# Minibinder design review: a winged helix-turn-helix regulator

The target is a winged helix-turn-helix transcriptional regulator from Gammaproteobacteria.

Target sequence: MTDSTLQTKNTASKAKSRVAPCFALSLRKANRVLTQFYDRDMSPHGIKITQFAILRAVYYLGEATNRSLQNVLVLDQTTLSRNLKPLLRDGYLETRPGRDKREKVLQLTAAGKQLFHAAAEDWQQTQSDLKALLGDELIAQLLTVGDAIVDLKDTSS

Starting binder: SEELRKRLREIAEFAREHGLSKEEFVAALLNGIPVELIDIPHEEMDRLVREYVAAYEEWLRRRRQ

Co-folded model of the target and the binder:
């Protein structure tokens, strides 16, 4: 007994029975799905999207401290350290003394630069695919919301 | 492209006006490219971003003199 009235009623009831949304949970769900899209495309390179983001930031900074990476990427120390370890072990990053001799800096190795450029091609394709799937307006809204939330860090007095 | 150069110039002008650190400028570049421009080939994007980062670093260096 398949009744289209029951299916229609269930669909309408779901739409009308909105629960007060949790902003954090909604964002966590969206991030989980987006991360899966990027990590799938990063997998042939043996890295995840967070590690690609680290490589990209270090590449354009030229050299970076842990503090500068935490600031640029909005990552805590534990998360940053966990993602840096494989990149150092696999020879994509290296440490060197900075101009301030008390501060160590990270930079890309030659292998790290090659990995970055190869992964960036696939990353750009994933960016284009998501733009096509979601449309320019939703992507622009996503970026606007993300920026607004990140800016809350600067509202402490 | 010409639109990309315009956007990068705007970010650099804002950064100089507000005295952004190199880290803040790189963050603004990496996050500030409009959705309309994400299809620009990686090589062109990379070349232009590197050009603007180098110019900003030199501007910061000269201000410390």
């Amino acid at each position: 007994m398949t009744d289209s009235t029951l299916q229609t009623k269930n669909t309408a009831s779901k739409a009308k029975s909105r629960v007060a949304p949790c902003f954090a949970l909604s964002l966590r769900k969206a991030n989980r799905v987006l991360t899966q899209f990027y990590d799938r495309d990063m997998s042939p390179h043996g890295i995840k999207i967070t590690q690609f983001a680290i490589l990209r930031a270090v590449y354009y900074l030229g050299e970076a401290t842990n503090r500068s990476l935490q600031n640029v990427l909005v990552l805590d120390q534990t998360t940053l350290s966990r993602n840096l370890k494989p990149l150092l072990r696999d020879g994509y990053l290296e440490t060197r003394p900075g101009r301030d001799k008390r501060e160590k800096v990270l930079q890309l190795t030659a292998a790290g630069k090659q990995l970055f450029h190869a992964a960036a091609e696939d990353w750009q394709q994933t960016q284009s695919d998501l733009k096509a799937l979601l449309g320019d307006e939703l992507i622009a809204q996503l970026l606007t919301v993300g920026d607004a939330i990140v800016d809350l860090k600067d509202t402490s007095s | 492209s010409e639109e990309l150069r315009k956007r990068l110039r705007e970010i650099a002008e804002f950064a100089r006006e507000h005295g952004l650190s190199k880290e803040e400028f790189v963050a603004a570049l990496l996050n500030g490219i409009p959705v309309e421009l994400i299809d620009i080939p990686h090589e062109e994007m990379d070349r232009l971003v590197r050009e603007y980062v180098a110019a900003y670093e030199e501007w910061l260096r000269r201000r410390r003199q």

All structures and outcomes here are computed predictions, not measurements.

## Helix 3 and the target's tyrosines

The first variant, V49→M/V53→I, edits binder helix 3, where V49 packs against target Y60 and V53 only grazes it. Following these edits, predicted binding is enhanced, and this becomes the best design so far. Both new residues pack on Y60, while binder R50 loses its contact with that ring. Larger nonpolar side chains probably cover the tyrosine better, though neither edit is tested alone.

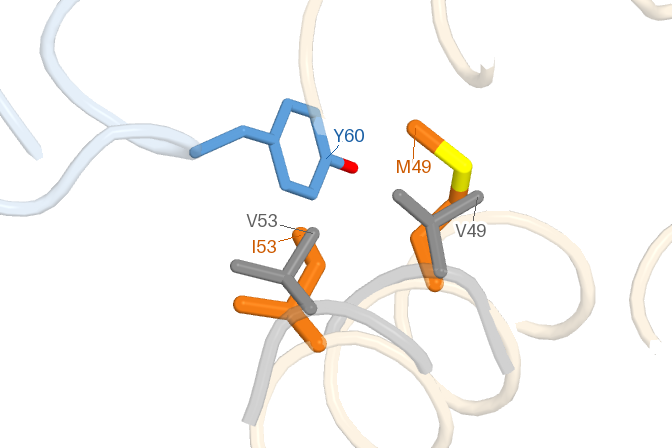
V49→M/V53→I beside target Y60, with old side chains in gray, new ones in orange and target residues in blue. Dashes in these pictures mark polar contacts in a single prediction; the discussion ignores those that don't recur across predictions.

D46→L replaces a binder aspartate that hydrogen-bonds to target Y59 and Y60 and rests against Y59. All told, the variant is predicted to bind far more weakly and is set aside. No reliable complex emerges. Leucine's side chain cannot form hydrogen bonds, so the loss of the links to the tyrosines is the likely cause.

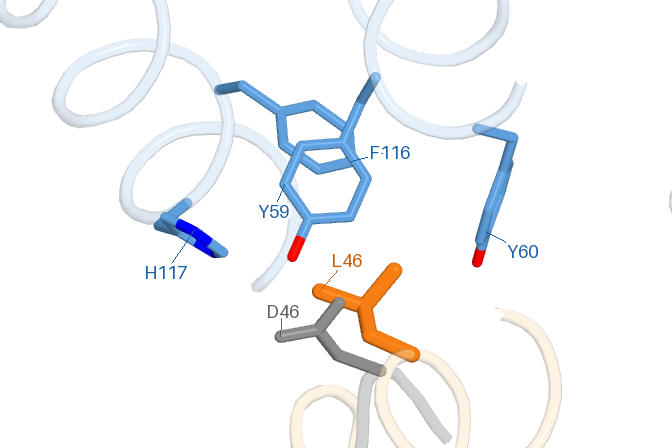
D46→L with target Y59, Y60, F116 and H117.

I40→S/I53→R changes a binder loop residue that brushes target Q124 and the isoleucine now lying on Y60. In simulations, the variant is predicted to bind far less favorably than the best design so far and is dropped. Its position on the target is uncertain. Both edits trade a hydrophobic side chain for a polar one, and either could be responsible.

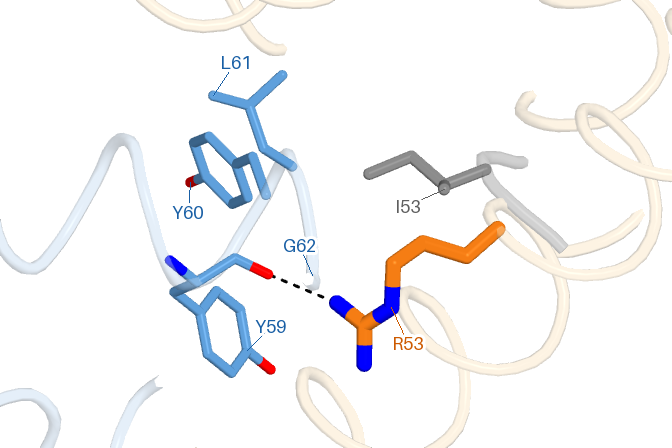
I53→R with target Y59, Y60, L61 and G62.

## Helix 2, the loop and helix 3

In L30→F/I53→L, the binder's L30, on helix 2, starts against target R56 and Y60, and its I53 against Y60. Following these edits, predicted binding is essentially unaltered, so the design keeps L30 and I53. F30 holds the old contacts and also reaches target A57 and V72, while L53 stays on Y60. Both sites seem to accept other hydrophobic shapes, but wider contact brings no net gain.

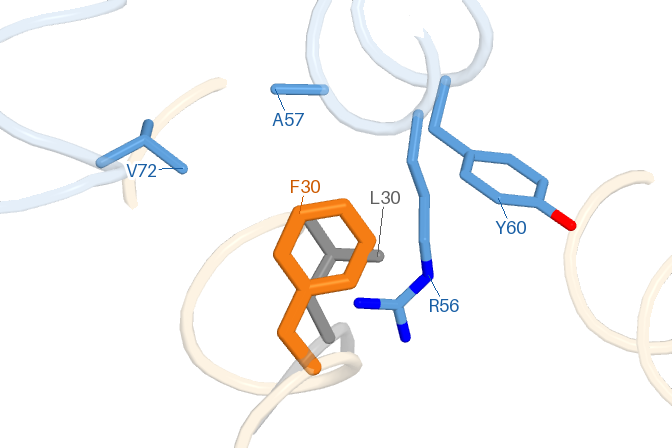
L30→F with target R56, A57, Y60 and V72.

I40→M/R50→K replaces the binder isoleucine near target Q124 and the arginine lying against target Y59. All told, the variant is expected to bind more weakly and is not kept. M40 makes a backbone hydrogen bond to Q124, and K50 both packs on Y59 and hydrogen-bonds to it. These contacts do not explain the decline.

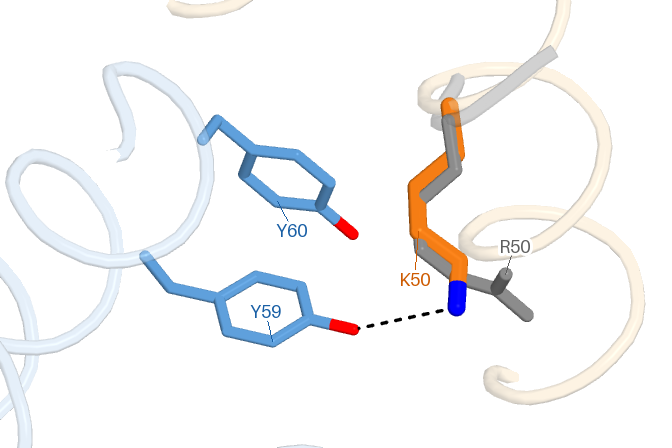
R50→K with target Y59 and Y60.

E36→K/I53→R reverses the charge of a binder loop residue that grazes target K131 and replaces the isoleucine on Y60. In the modelled complex, this variant is expected to bind far less favorably than the best design so far and is discarded. It has no dependable placement. Both variants with arginine at 53 lose their placement, suggesting that it suits the site poorly, though K36 might also repel K131.

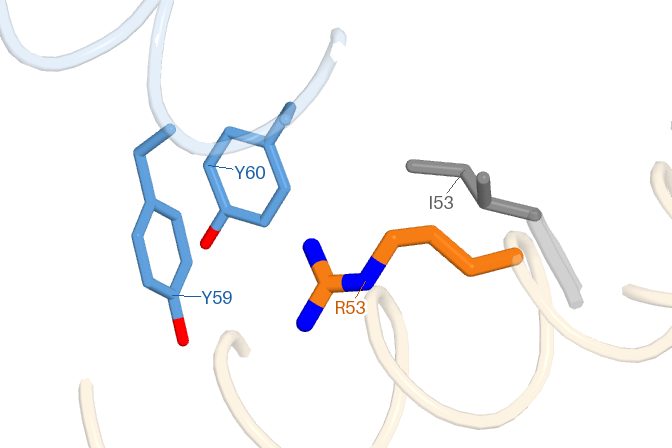
I53→R, overlaid on the earlier design's pose, with target Y59 and Y60.

E23→S/D46→N alters the binder glutamate resting on target S68 and V72 and the aspartate bonded to Y59 and Y60. Following these edits, predicted binding is greatly reduced, and neither is retained. The complex is too uncertain to read contacts from. Serine has less reach than glutamate and asparagine lacks aspartate's charge, but the two effects cannot be separated.

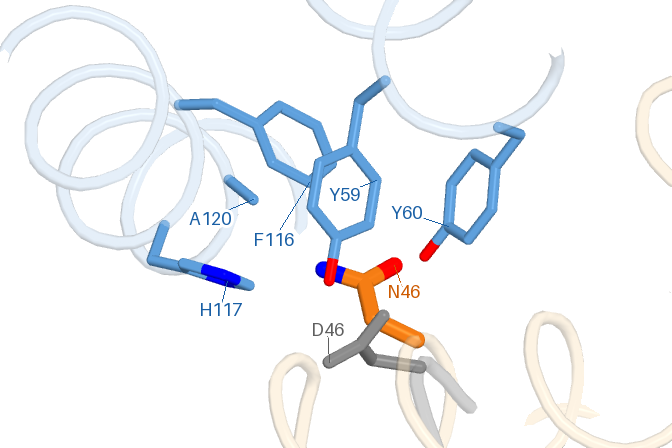
D46→N, overlaid on the earlier design's pose, with target Y59, Y60, F116, H117 and A120.

## Helix 2 opposite target Y60 and L61

V26→L/I38→Q edits binder V26, which packs on target Y60 and L61, and binder I38, which touches target K131 and bonds to Q124 through its backbone. All told, the variant is predicted to bind about the same, and V26 and I38 stay. L26 additionally reaches target A57, while Q38 only skims W123 and Q124. Binder L30 loses Y60, and binder V35 loses D136 and I139. Gains and losses may cancel.

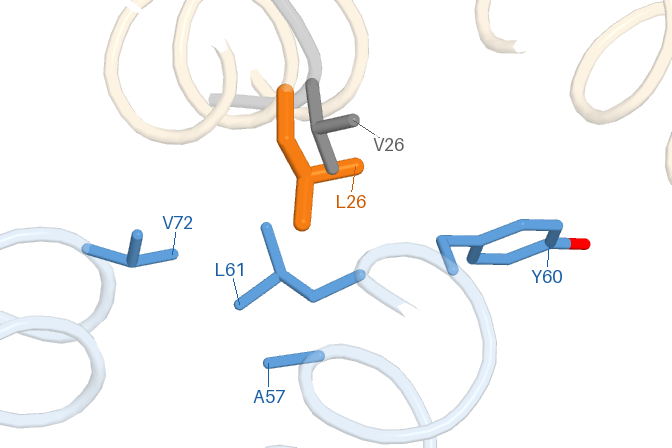
V26→L with target A57, Y60, L61 and V72.

V26→F/D39→T changes the same valine along with binder D39, which hydrogen-bonds to target S128 and forms a salt bridge with K131. In simulations, the variant is predicted to bind less favorably than the best design so far and is set aside. F26 extends to target A57 and V72, and binder R50 gains contact with Y60 as L30 loses it. T39 merely packs on K131. Either the missing salt bridge or crowding by the ring could be the cost.

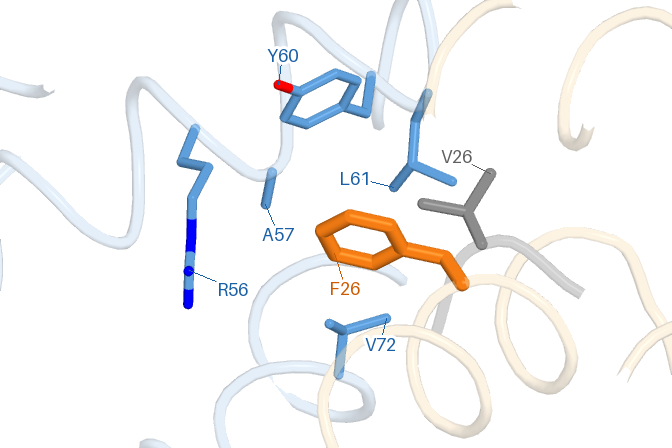
V26→F with target R56, A57, Y60, L61 and V72.

E23→D/V26→M shortens the binder glutamate on target S68 and V72 and lengthens the valine on Y60 and L61. Following these edits, modelled binding is sharply reduced, and both are dropped. M26 adds contacts with target A57 and V72, but D23 hardly reaches L61, S68 or V72. Lost packing at 23 is a plausible reason, though methionine may contribute.

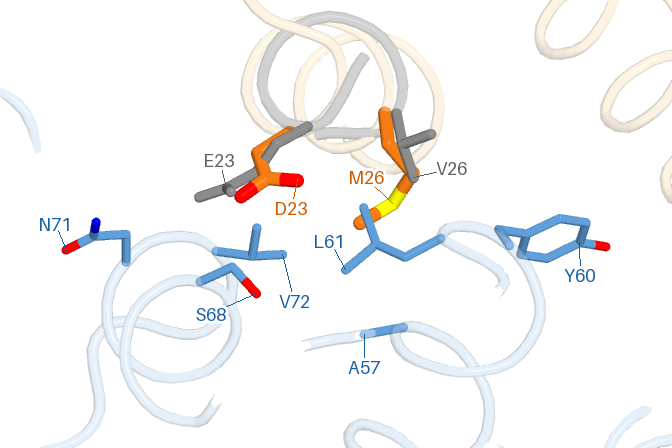
E23→D/V26→M with target A57, Y60, L61, S68, N71 and V72.

V26→P changes only the binder valine against target Y60 and L61. All told, the variant is predicted to bind more weakly and is not kept. Proline touches both residues, and binder D39 gains packing on K131. However, binder K22 loses its packing and hydrogen bond with L61, and E23 leaves S68. Proline lacks the backbone NH that a helix uses, so it probably distorts this stretch.

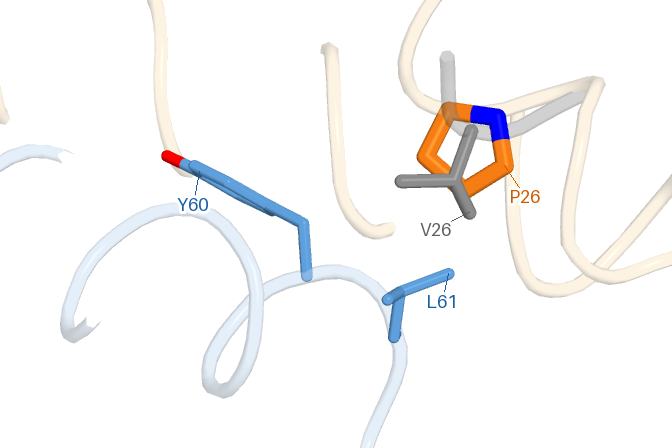
V26→P with target Y60 and L61.

V26→S/D39→Y replaces that valine and the binder aspartate paired with target S128 and K131. In simulations, the variant's computed binding is far less favorable than that of the best design so far, and it is discarded. S26 touches L61 and hydrogen-bonds to the backbone of Y60, while Y39 packs on and hydrogen-bonds to K131. Binder K22, E23 and V35 each lose some packing. The new hydrogen bonds apparently cannot make up for the lost nonpolar contact and salt bridge.

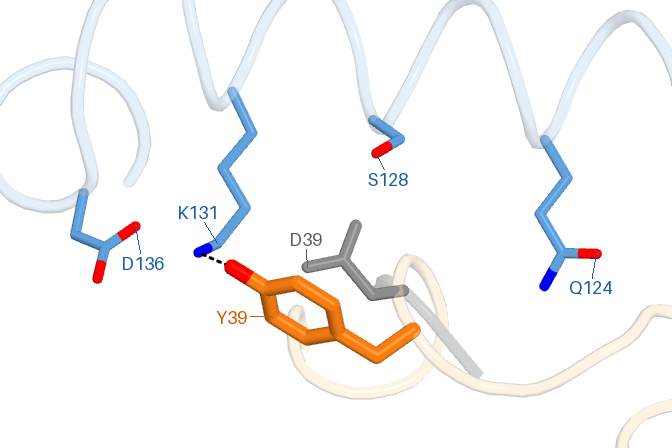
D39→Y with target Q124, S128, K131 and D136.

V26→A trims the binder side chain on target Y60 and L61 to a methyl group. Following this edit, predicted binding is greatly reduced, so valine stays. No credible bound arrangement is found. As this is a single edit, it suggests that the site needs more nonpolar bulk than alanine supplies.

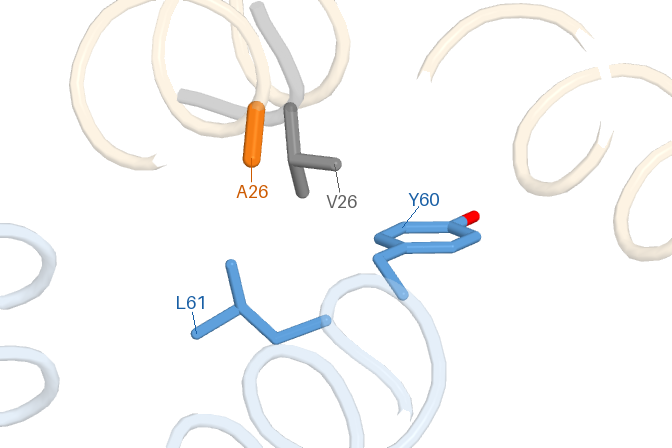
V26→A with target Y60 and L61.

## The loop and helix 1

E36→P/I40→V edits two binder loop residues that only brush target K131 and Q124, respectively. All told, the variant is predicted to bind more strongly and becomes the best design so far. The new side chains remain marginal contacts. Binder V35 loses D136, and I38 loses both K131 and its backbone bond to Q124, so contacts do not explain the gain. Proline may stiffen the loop in a useful shape, but its effect is not isolated.

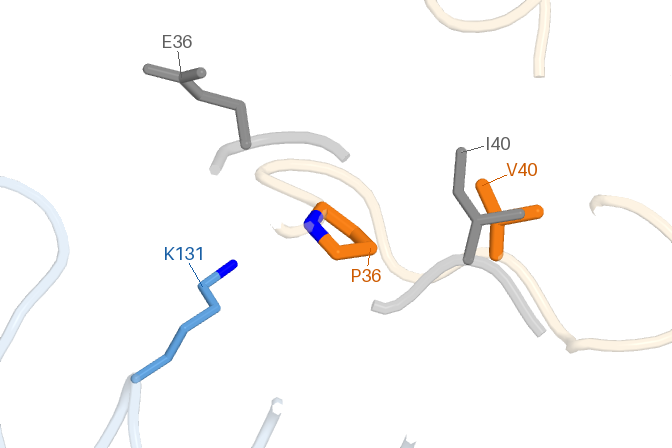
E36→P/I40→V near target K131, with the old binder overlaid on the new pose.

R9→E reverses a charge on binder helix 1, at a position with no consistent target contact. In simulations, the variant is predicted to bind more favorably than the best design so far and takes its place. E9 also stays clear of the target. Elsewhere, binder V35 gains packing on D136 and A140, and I38 recovers its backbone bond to Q124 while H42 loses its own. The effect is presumably indirect, through overall charge or the binder's fold.

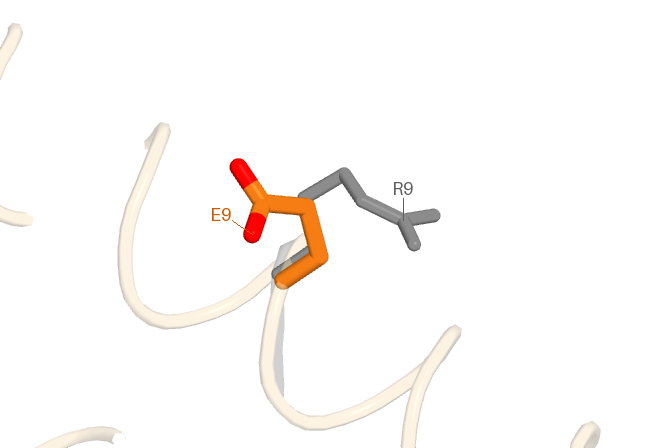
R9→E, with no target residue near enough to be drawn.

## The surface around target Y59 and Y60

M49→Q replaces the binder methionine lying on target Y60. Following this edit, predicted binding is greatly reduced, and methionine stays. The binder has no well-defined position on the target. Glutamine is similar in length but polar, and both valine and methionine pack here, so nonpolar character is probably what matters.

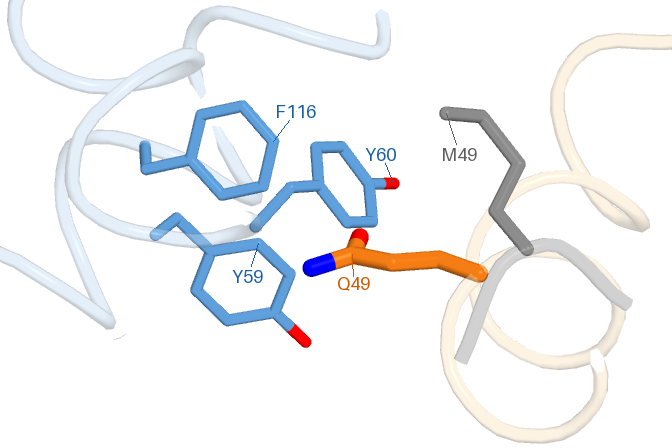
M49→Q, overlaid on the earlier design's pose, with target Y59, Y60 and F116.

R50→E reverses the charge of the binder residue against target Y59. All told, the variant is expected to bind far more weakly and is dropped. E50 still packs on Y59 and adds a hydrogen bond to it, and binder H42 gains contact with Q124. But binder V26 loses Y60, A27 loses V72, I38 loses its bond to Q124, and E43 sits close to the like-charged target E121. The added negative charge may shift the binder into a poorer fit.

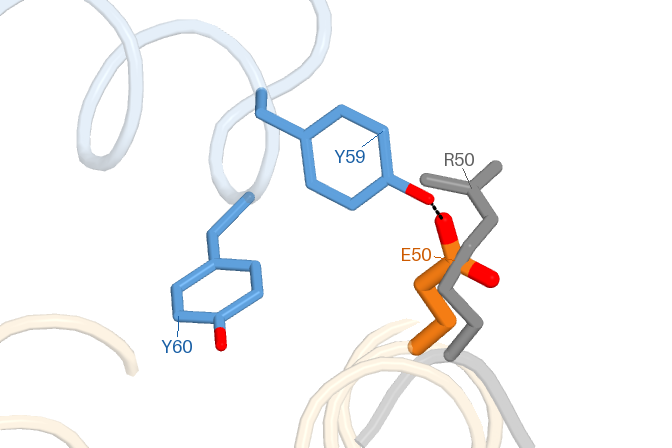
R50→E with target Y59 and Y60.

E23→G/D46→N removes the binder side chain packed on target L61, S68 and V72 and neutralizes the aspartate bonded to Y59 and Y60. In the modelled complex, the variant is expected to bind less favorably than the best design so far and is not kept. N46 preserves the tyrosine contacts, whereas G23 only grazes L61 and V72, and binder H42 loses E121. Lost packing at 23 would fit all three edits there, but none is tested alone, and the missing charge at 46 could also matter.

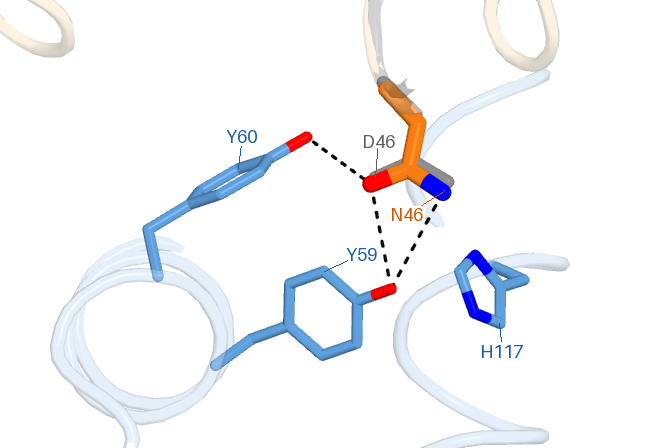
D46→N with target Y59, Y60 and H117.

## What the target wants

The best design overall carries R9→E/E36→P/I40→V/V49→M/V53→I. It is predicted to bind far better than the starting design, with a confidently modelled interface.

Final binder: SEELRKRLEEIAEFAREHGLSKEEFVAALLNGIPVPLIDVPHEEMDRLMREYIAAYEEWLRRRRQ

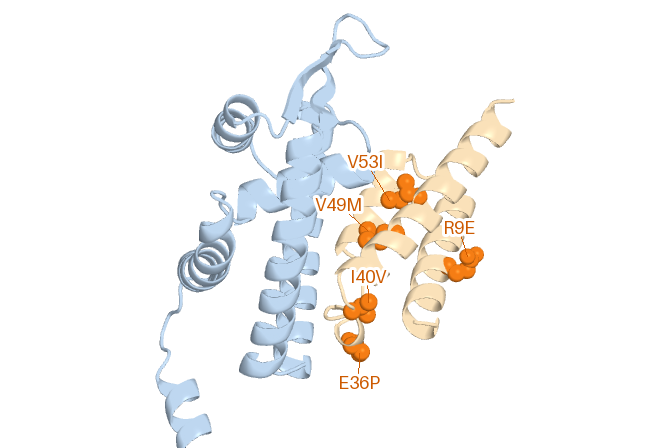
The final complex, with the target in pale blue, the binder in pale orange and side chains that differ from the start as orange spheres.

The predictions favor nonpolar cover around target Y60 from binder positions 26, 30, 49 and 53. Valine suits 26 and methionine with isoleucine suits 49 and 53, while variants with leucine at 26 or 53, or phenylalanine at 30, only break even. Beside this patch, they favor keeping D46 for its hydrogen bonds to both tyrosines, R50 against Y59, and the full reach of E23 toward L61, S68 and V72.

In the binder loop, the predictions favor keeping D39 opposite target K131, although it is only ever edited alongside position 26. P36 with V40 is favored as a pair, as is E9 away from the interface. Binder K22 on L61, V35 on K131, D136, I139 and A140, and H42 on F116, H117, A120 and E121 also carry the modelled interface, but no substitutions are tried there.

The predictions disfavor alanine or proline at 26, leucine at 46, glutamine at 49 and glutamate at 50. On the weaker evidence of paired edits, they also disfavor arginine at 53 and shorter side chains at 23. Extra contacts at an edited residue are a poor guide, since they often come with losses elsewhere.